Changing a minibinder, swap by swap

The target is a SnoaL-like domain-containing protein from Campylobacter jejuni.

Target sequence: MLNDNFVLEDPVVKRIEGKDKCLLAMQNIFKSCKELNFSAKNIFQDKDTTFIEFILMLDGIRLEGVDIIEWKDGKIVELRAYLDTQNKN

Starting binder: MSKEKALESLERIKNKVLNFIEELRSEVKSEKIKESLDNTLEFAEENYEEGKEEIEGAESDEEAIRRLAIHAAKILSIAIIALRQYEEDQNQ

Predicted complex (target, then binder):
């Protein structure tokens, strides 16, 4: 098991107990959506901003993108999504 | 995918995420984290309503799919945030 200081918060590597629950929860969400899969590749935190780098499988198309979440006083106040539509045959 | 199918997909995603957040909330012990989950759930509902409105206003099926992808990604990221809030409570 690798427990190195991962500068980036990768839920697969850093927290075994949280990782298992995360994977189960994501699988449960996606099982009911045959053509939908959402995977957090990396999660970064800088002060009051969270960055989630993701892969989204939607309607047979693979998309990558970043969600940016702004926090204030412990609450989400803004969420921005940027998609990279580099899918190709 | 038609506009109607995109709207159906967004609603299904929203319902699954809301049910997931409610399930997590039911197991949280900290009142502070319950409050955070309530905020997170409200934000997911707001993003759904915005996405529904934007998909309804799409001028083509292609635009409807793009708007679905944007809002689905937002709601699914909110689900990840809710899970991390839950994990914070469980690791107290």
């Amino acid at each position: 098991m690798l427990n190195d200081n991962f500068v980036l918060e990768d839920p697969v590597v850093k927290r075994i107990e949280g990782k298992d629950k995360c994977l189960l929860a994501m699988q449960n969400i996606f099982k009911s959506c045959k053509e939908l899969n959402f995977s957090a590749k990396n999660i970064f935190q800088d002060k009051d901003t969270t960055f989630i780098e993701f892969i989204l499988m939607l309607d047979g198309i693979r998309l990558e993108g970043v969600d940016i979440i702004e926090w204030k006083d412990g609450k989400i106040v803004e969420l921005r999504a940027y998609l990279d539509t580099q899918n190709k045959n | 995918m038609s506009k109607e199918k995109a709207l159906e997909s967004l609603e299904r995603i929203k319902n699954k995420v809301l049910n997931f957040i409610e399930e997590l909330r039911s197991e949280v012990k900290s009142e502070k984290i319950k409050e955070s989950l309530d905020n997170t759930l409200e934000f997911a509902e707001e993003n759904y309503e915005e996405g529904k409105e934007e998909i309804e206003g799409a001028e083509s099926d292609e635009e409807a799919i793009r708007r679905l992808a944007i809002h689905a990604a937002k709601i699914l990221s909110i689900a990840i945030i809710a899970l991390r809030q839950y994990e914070e409570d469980q690791n107290q």

Every structure and outcome here is a computed prediction, and no affinity has been measured.

Give me a call on K16Y/K74R in the binder: keep, cut, or indifferent? Cut; predicted binding worsens. In helix 1, the lysine only grazes target S32, whereas tyrosine hydrogen-bonds to it and rests against I29. In helix 3, K74 lies along target L79, R80 and A81, but arginine loses R80. Binder F20 and L76 also lose contact with target A25 and F30, respectively. Either swap could be responsible.

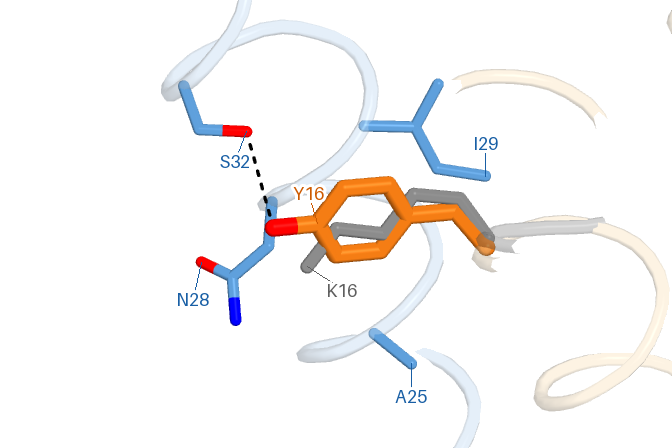
K16Y near target A25, N28, I29 and S32, with the old side chain overlaid in gray, the new one in orange and target residues in blue. Here and below, any dashes link polar atoms that lie close in one sampled model; the text counts only contacts that most of the models share.

Which direction does predicted affinity move with E35Y/E87N? Nowhere much, so the starting design stays. In helix 2, tyrosine trades a salt bridge with target K75 for a hydrogen bond and side-chain contact. In helix 3, E87 skims target K19, while asparagine meets I16. The salt bridge seems replaceable.

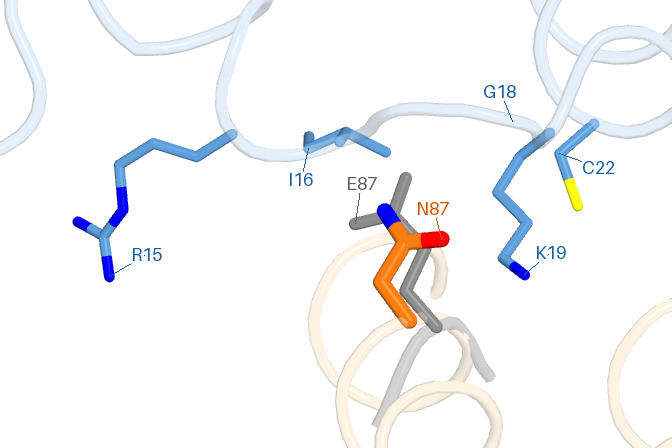
E87N with target R15, I16, G18, K19 and C22.

Does I70M/A73L weaken or strengthen the binder's modelled grip? It weakens it greatly. In the starting design, these helix 3 residues sit against target L83 and F54, respectively. The variant cannot be placed reliably on the target, so there are no new contacts to interpret.

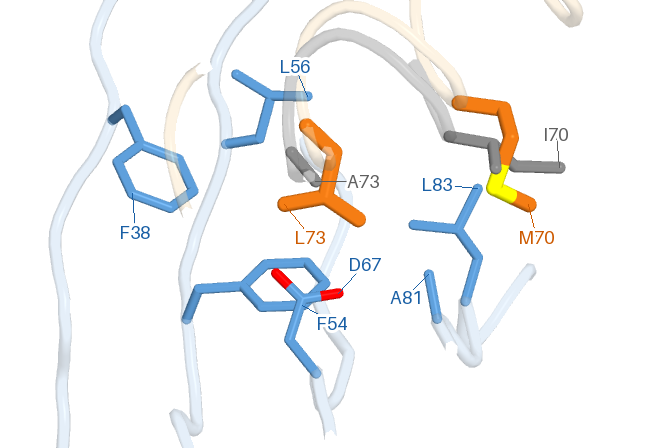
I70M/A73L with target F38, F54, L56, D67, A81 and L83.

Is predicted binding impaired by F43P/A73L? Yes, severely, and again the binder's position is uncertain. F43, in helix 2, originally covers target I76 through L79. Proline may disrupt that helix, and leucine may be too large for the alanine's place beside target F54, but the two effects cannot be separated.

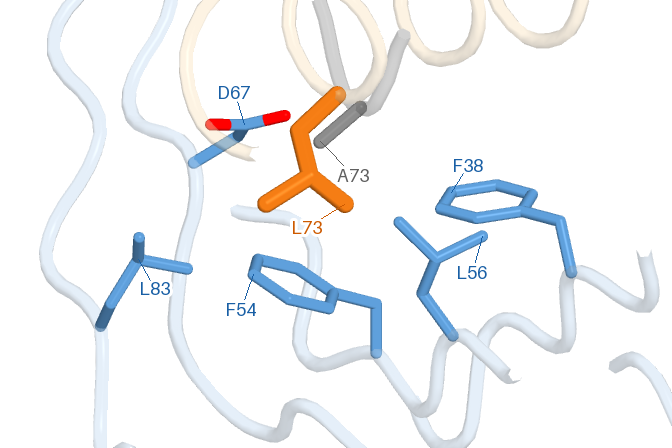
A73L with target F38, F54, L56, D67 and L83.

With F43I alone, does the binder become less sticky in the model? No, it becomes stickier, and this is now the best design so far. Of the target stretch that phenylalanine covered, isoleucine keeps only I76. Binder E87 gains contact with target R15, while binder E35 loses its salt bridge. A smaller hydrophobic side chain may let the helix settle more comfortably, though the contacts alone do not explain the gain.

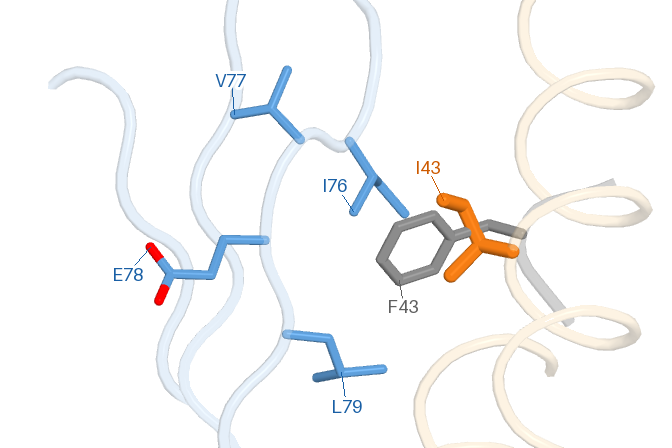
F43I with target I76, V77, E78 and L79.

Relative to the best design so far, would L83I be expected to raise or lower binding? Neither, most likely, and we leave it behind. This helix 3 leucine touches target I16, C22 and M26, and isoleucine retains only M26. Binder I81 also loses target I52, and binder E87 loses target R15. Those contacts appear dispensable here.

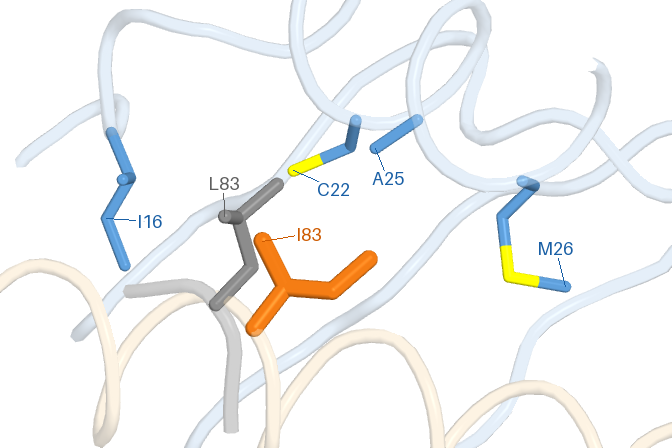
L83I with target I16, C22, A25 and M26.

What is your call on V17G/R84G? Cut; computed binding worsens. V17, in helix 1, brushes target I29, and its replacement brushes F30. R84, in helix 3, leans on target I43 but sits near the like-charged R15. Glycine removes that repulsion, yet makes only faint contact with target V12 and I16, and the binder shifts. Glycines at these sites may loosen the helices.

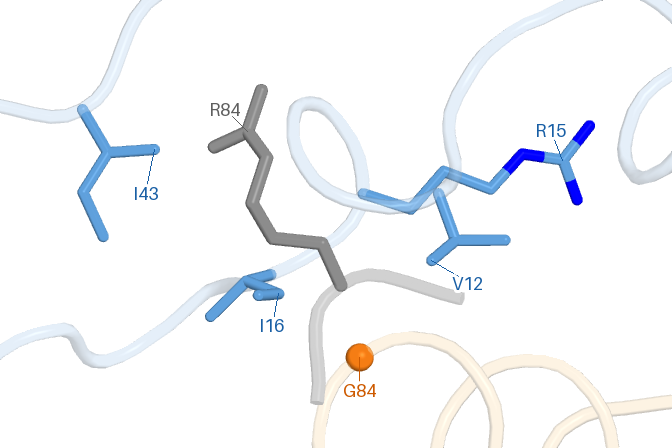
R84G with target V12, R15, I16 and I43.

Which way does predicted affinity go with A72P/L83F, both in helix 3? Downward. The alanine hardly reaches target L36, whereas proline meets L58. Phenylalanine keeps target C22 but exchanges I16 and M26 for K21 and A25, and the binder moves on the target. Proline lacks the backbone hydrogen that a helix needs, which makes it a suspect, although the bulky ring could also contribute.

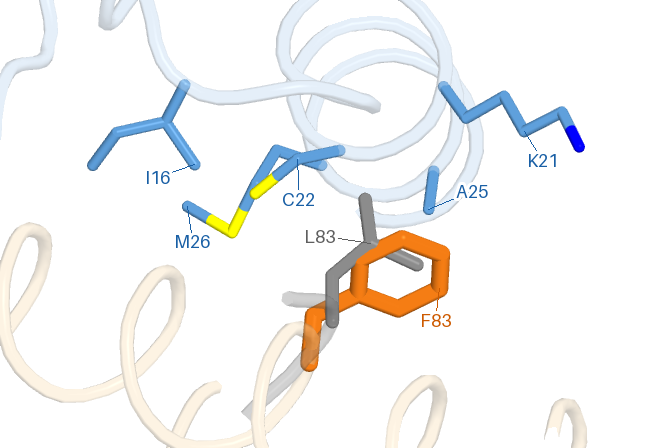
L83F with target I16, K21, C22, A25 and M26.

Does L24V weaken or strengthen the modelled grip? Neither; it is essentially unchanged, and the leucine stays. Both side chains reach from helix 1 just far enough to graze target C22, so a modest trim probably has little to disturb.

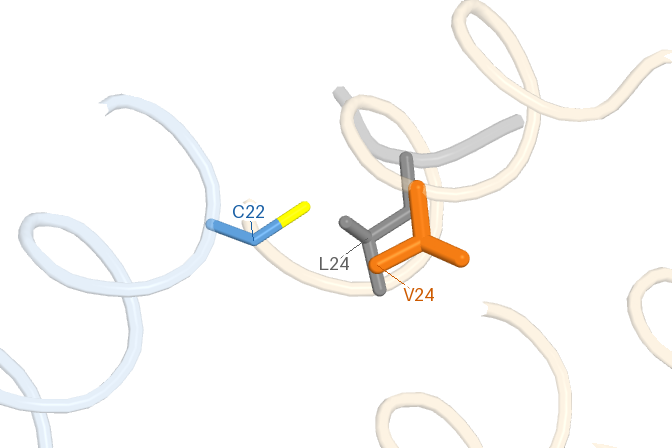
L24V with target C22.

Is predicted binding impaired by K74W? Yes. The lysine lies along target L79, R80 and A81 and hydrogen-bonds to the L79 backbone. Tryptophan keeps those neighbors, adds D67 and bonds to the R80 backbone instead. The broader contact does not help, which suggests that this strand suits lysine's slender, flexible chain and charged tip.

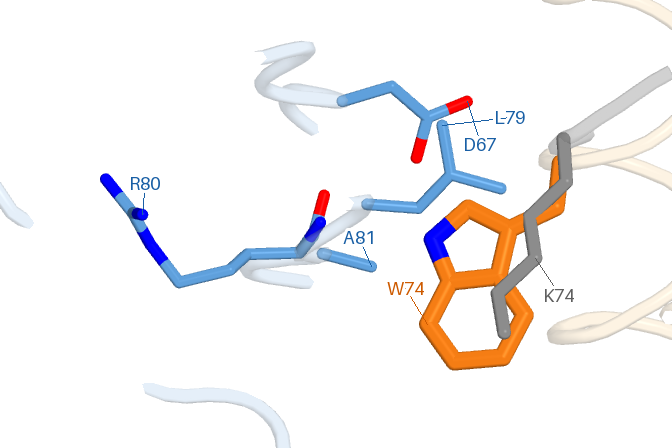
K74W with target D67, L79, R80 and A81.

With Q85E, does the binder become less sticky in the model? Yes, less sticky. Before and after, this helix 3 residue only skims target W71. Binder E87 loses target R15, but that also happens with the neutral L83I and L24V, so the contacts do not explain the drop. Placing a negative charge near a hydrophobic surface may be the cost.

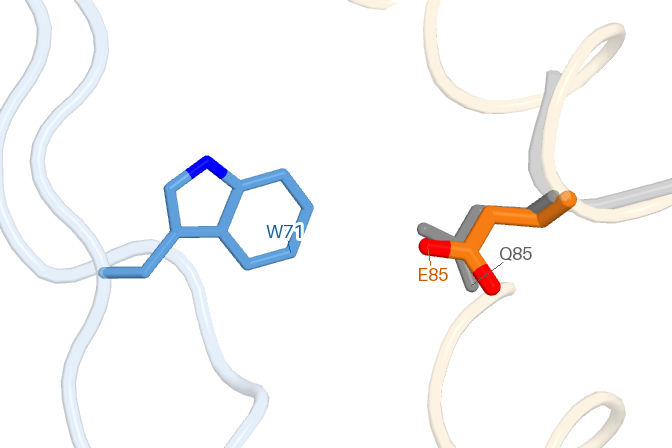
Q85E with target W71.

Would F20M be expected to raise or lower binding? Most likely neither, so we keep the phenylalanine. From helix 1, its ring covers target A25, M26 and I29, and methionine holds on to A25 and I29. This patch seems content with a greasy side chain, aromatic or not.

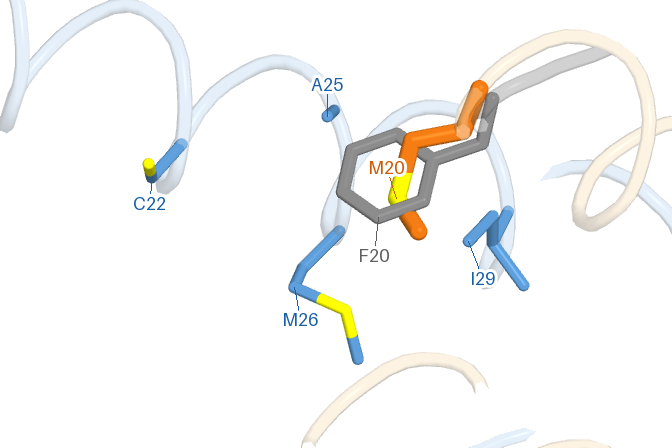
F20M with target C22, A25, M26 and I29.

Keep, cut, or indifferent for L76G? Keep; predicted binding improves, giving us a new best design so far. This helix 3 leucine presses against target F38, whereas glycine only lightly contacts F38 and M26. Elsewhere, binder M1, I13 and A72 gain target L58, F30 and L36, respectively, while binder L68 and I81 lose some contacts. Glycine usually destabilizes a helix, but here removing bulk may let the surrounding residues seat better.

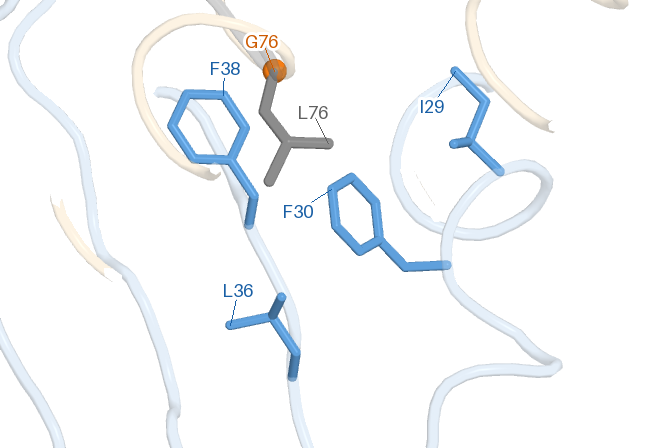
L76G with target I29, F30, L36 and F38.

Where does predicted affinity move with S9K? It stays put, and the swap is not adopted. In helix 1, serine hydrogen-bonds to target E35, while lysine forms a salt bridge with target D59. One polar contact replaces another, perhaps of similar worth.

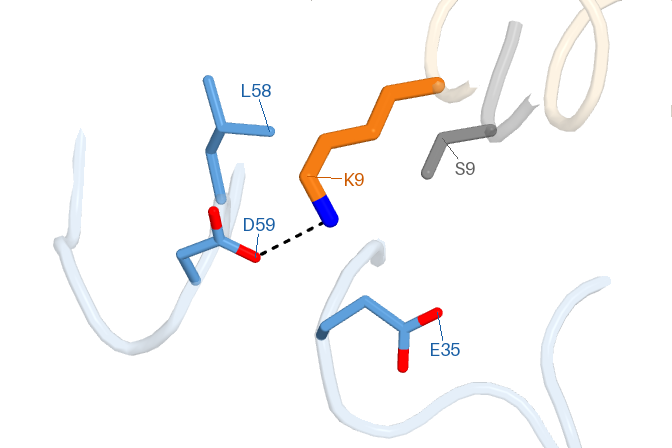
S9K with target E35, L58 and D59.

Does A73L/R84Y weaken or strengthen the modelled grip? It weakens it sharply. Leucine keeps the alanine's neighbors, target F38 and F54, and adds L83. R84 by now only brushes target Q45 and T50, and tyrosine finds no lasting partner. Binder I80 is displaced from target F38 and A40 toward I43 and F54, and binder K74 loses target R80. A73L has now accompanied a large drop with three different partners, suggesting crowding there, although it is never tested alone.

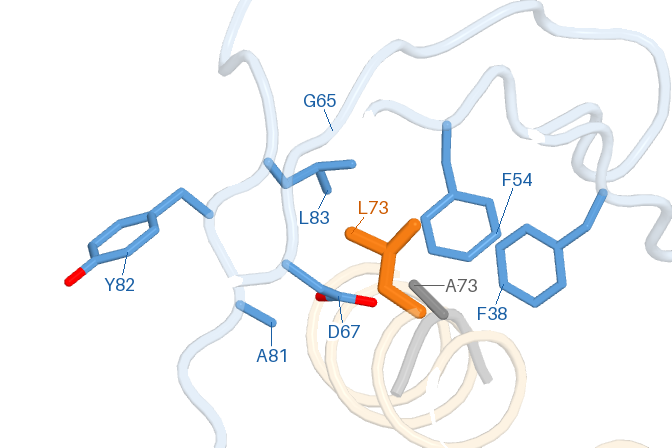
A73L with target F38, F54, G65, D67, A81, Y82 and L83.

Is predicted binding impaired by I65K/R84L? Not at all; it is enhanced, and both helix 3 swaps join the best design so far. Lysine preserves the isoleucine's contact with target L58 and adds a salt bridge to D59. Leucine replaces the arginine's faint polar surroundings with a light touch on the hydrophobic target residues I16 and I43. Binder I13 and L68 also gain target C33 and L36, respectively. Both swaps make chemical sense, and neither can take sole credit.

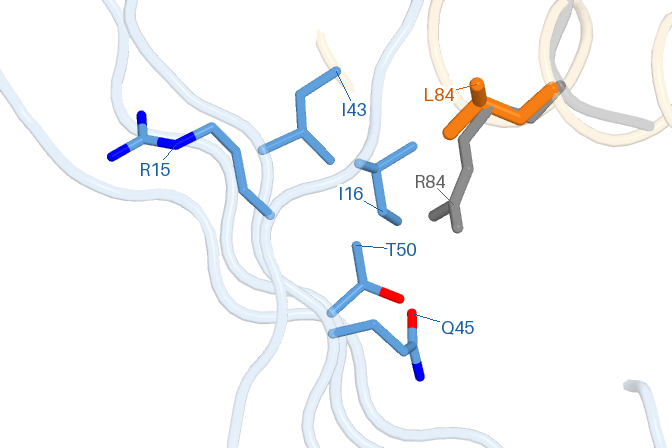
R84L with target R15, I16, I43, Q45 and T50.

With A73G/K74L, does the binder become less sticky in the model? Yes, it does. Without the alanine's methyl group, contact with target F38 and F54 becomes tenuous. Leucine keeps target A81 and reaches D67, but gives up L79 and R80. Either loss could account for the decline.

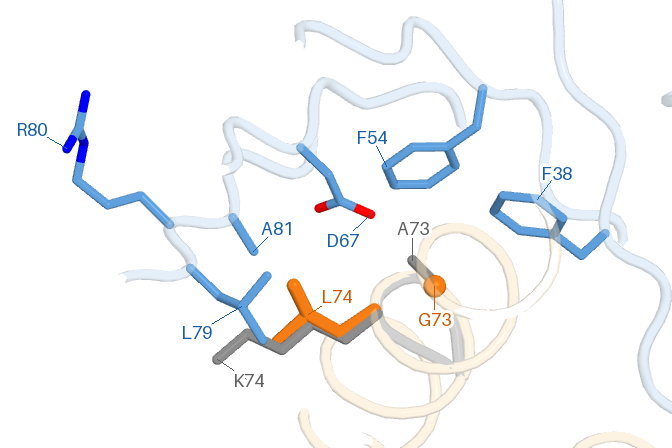
A73G/K74L with target F38, F54, D67, L79, R80 and A81.

Would K74L/S77P be expected to raise or lower binding? Lower it, and by a lot. This time leucine keeps the lysine's neighbors on the target strand. Proline touches target F38, I52 and D67, but cannot make the serine's hydrogen bond to D67, and binder A73 loses target F38. An unpartnered aspartate and a strained helix 3 are plausible causes, though losing the lysine may matter too.

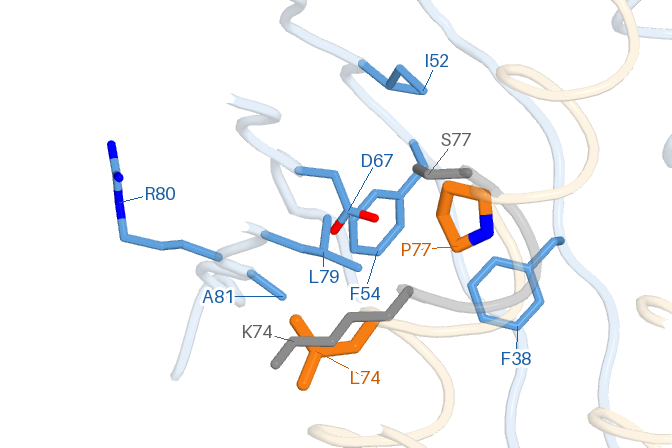
K74L/S77P with target F38, I52, F54, D67, L79, R80 and A81.

And your call on K16A/K65R? Indifferent; predicted binding is flat, so both lysines stay. K16 only grazes target I29 and S32, while alanine settles against I29. Arginine keeps target L58 but loses the salt bridge to D59. Either that bridge is worth little, or the alanine makes up for it.

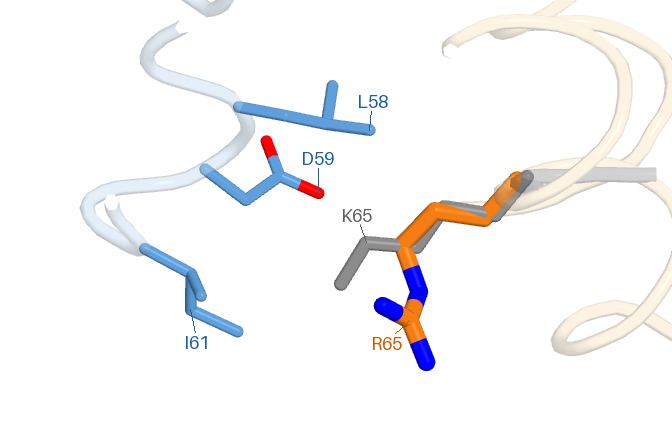
K65R with target L58, D59 and I61.

The best design overall carries F43I, I65K, L76G and R84L. It is predicted to bind far better than the starting design, and its interface is modelled with confidence.

Final binder: MSKEKALESLERIKNKVLNFIEELRSEVKSEKIKESLDNTLEIAEENYEEGKEEIEGAESDEEAKRRLAIHAAKIGSIAIIALLQYEEDQNQ

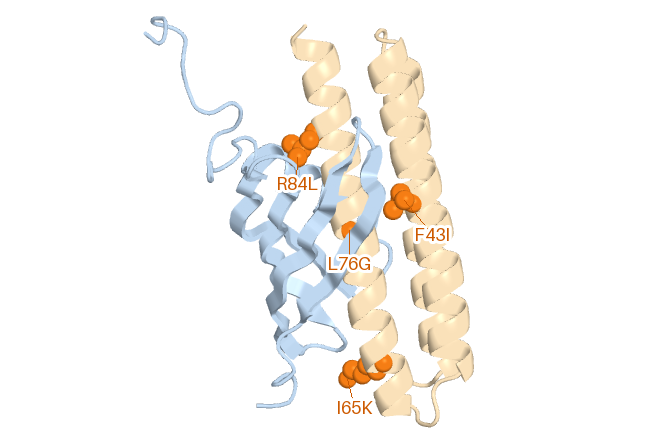
The final complex, with the target in pale blue, the binder in pale orange and side chains that differ from the start as orange spheres.

So what does this target want? The predictions favor a close-fitting helix 3 with small residues at its center: alanine at binder position 73, against target F38 and F54, and glycine rather than leucine at 76. Around them, binder I70, I78, I80 and I81 supply hydrophobic contact with target L83, L79, M26 and W71, respectively. The favored designs also keep binder S77 hydrogen-bonded to target D67, and binder K74 along target L79 to A81, since every variant replacing either fares worse.

On the flanks, the predictions favor hydrophobic side chains at binder 13, 17 and 20, facing the target's A25 to L36 region, and isoleucine over phenylalanine at binder 43, beside target I76. Binder 83 accepts leucine or isoleucine. Lysine at 65 and leucine at 84 are favored as a pair, although added salt bridges are no guarantee of a gain. The models argue against tryptophan at 74 and glutamate at 85 and, from combined swaps only, against leucine at 73 and proline within the contacting helices.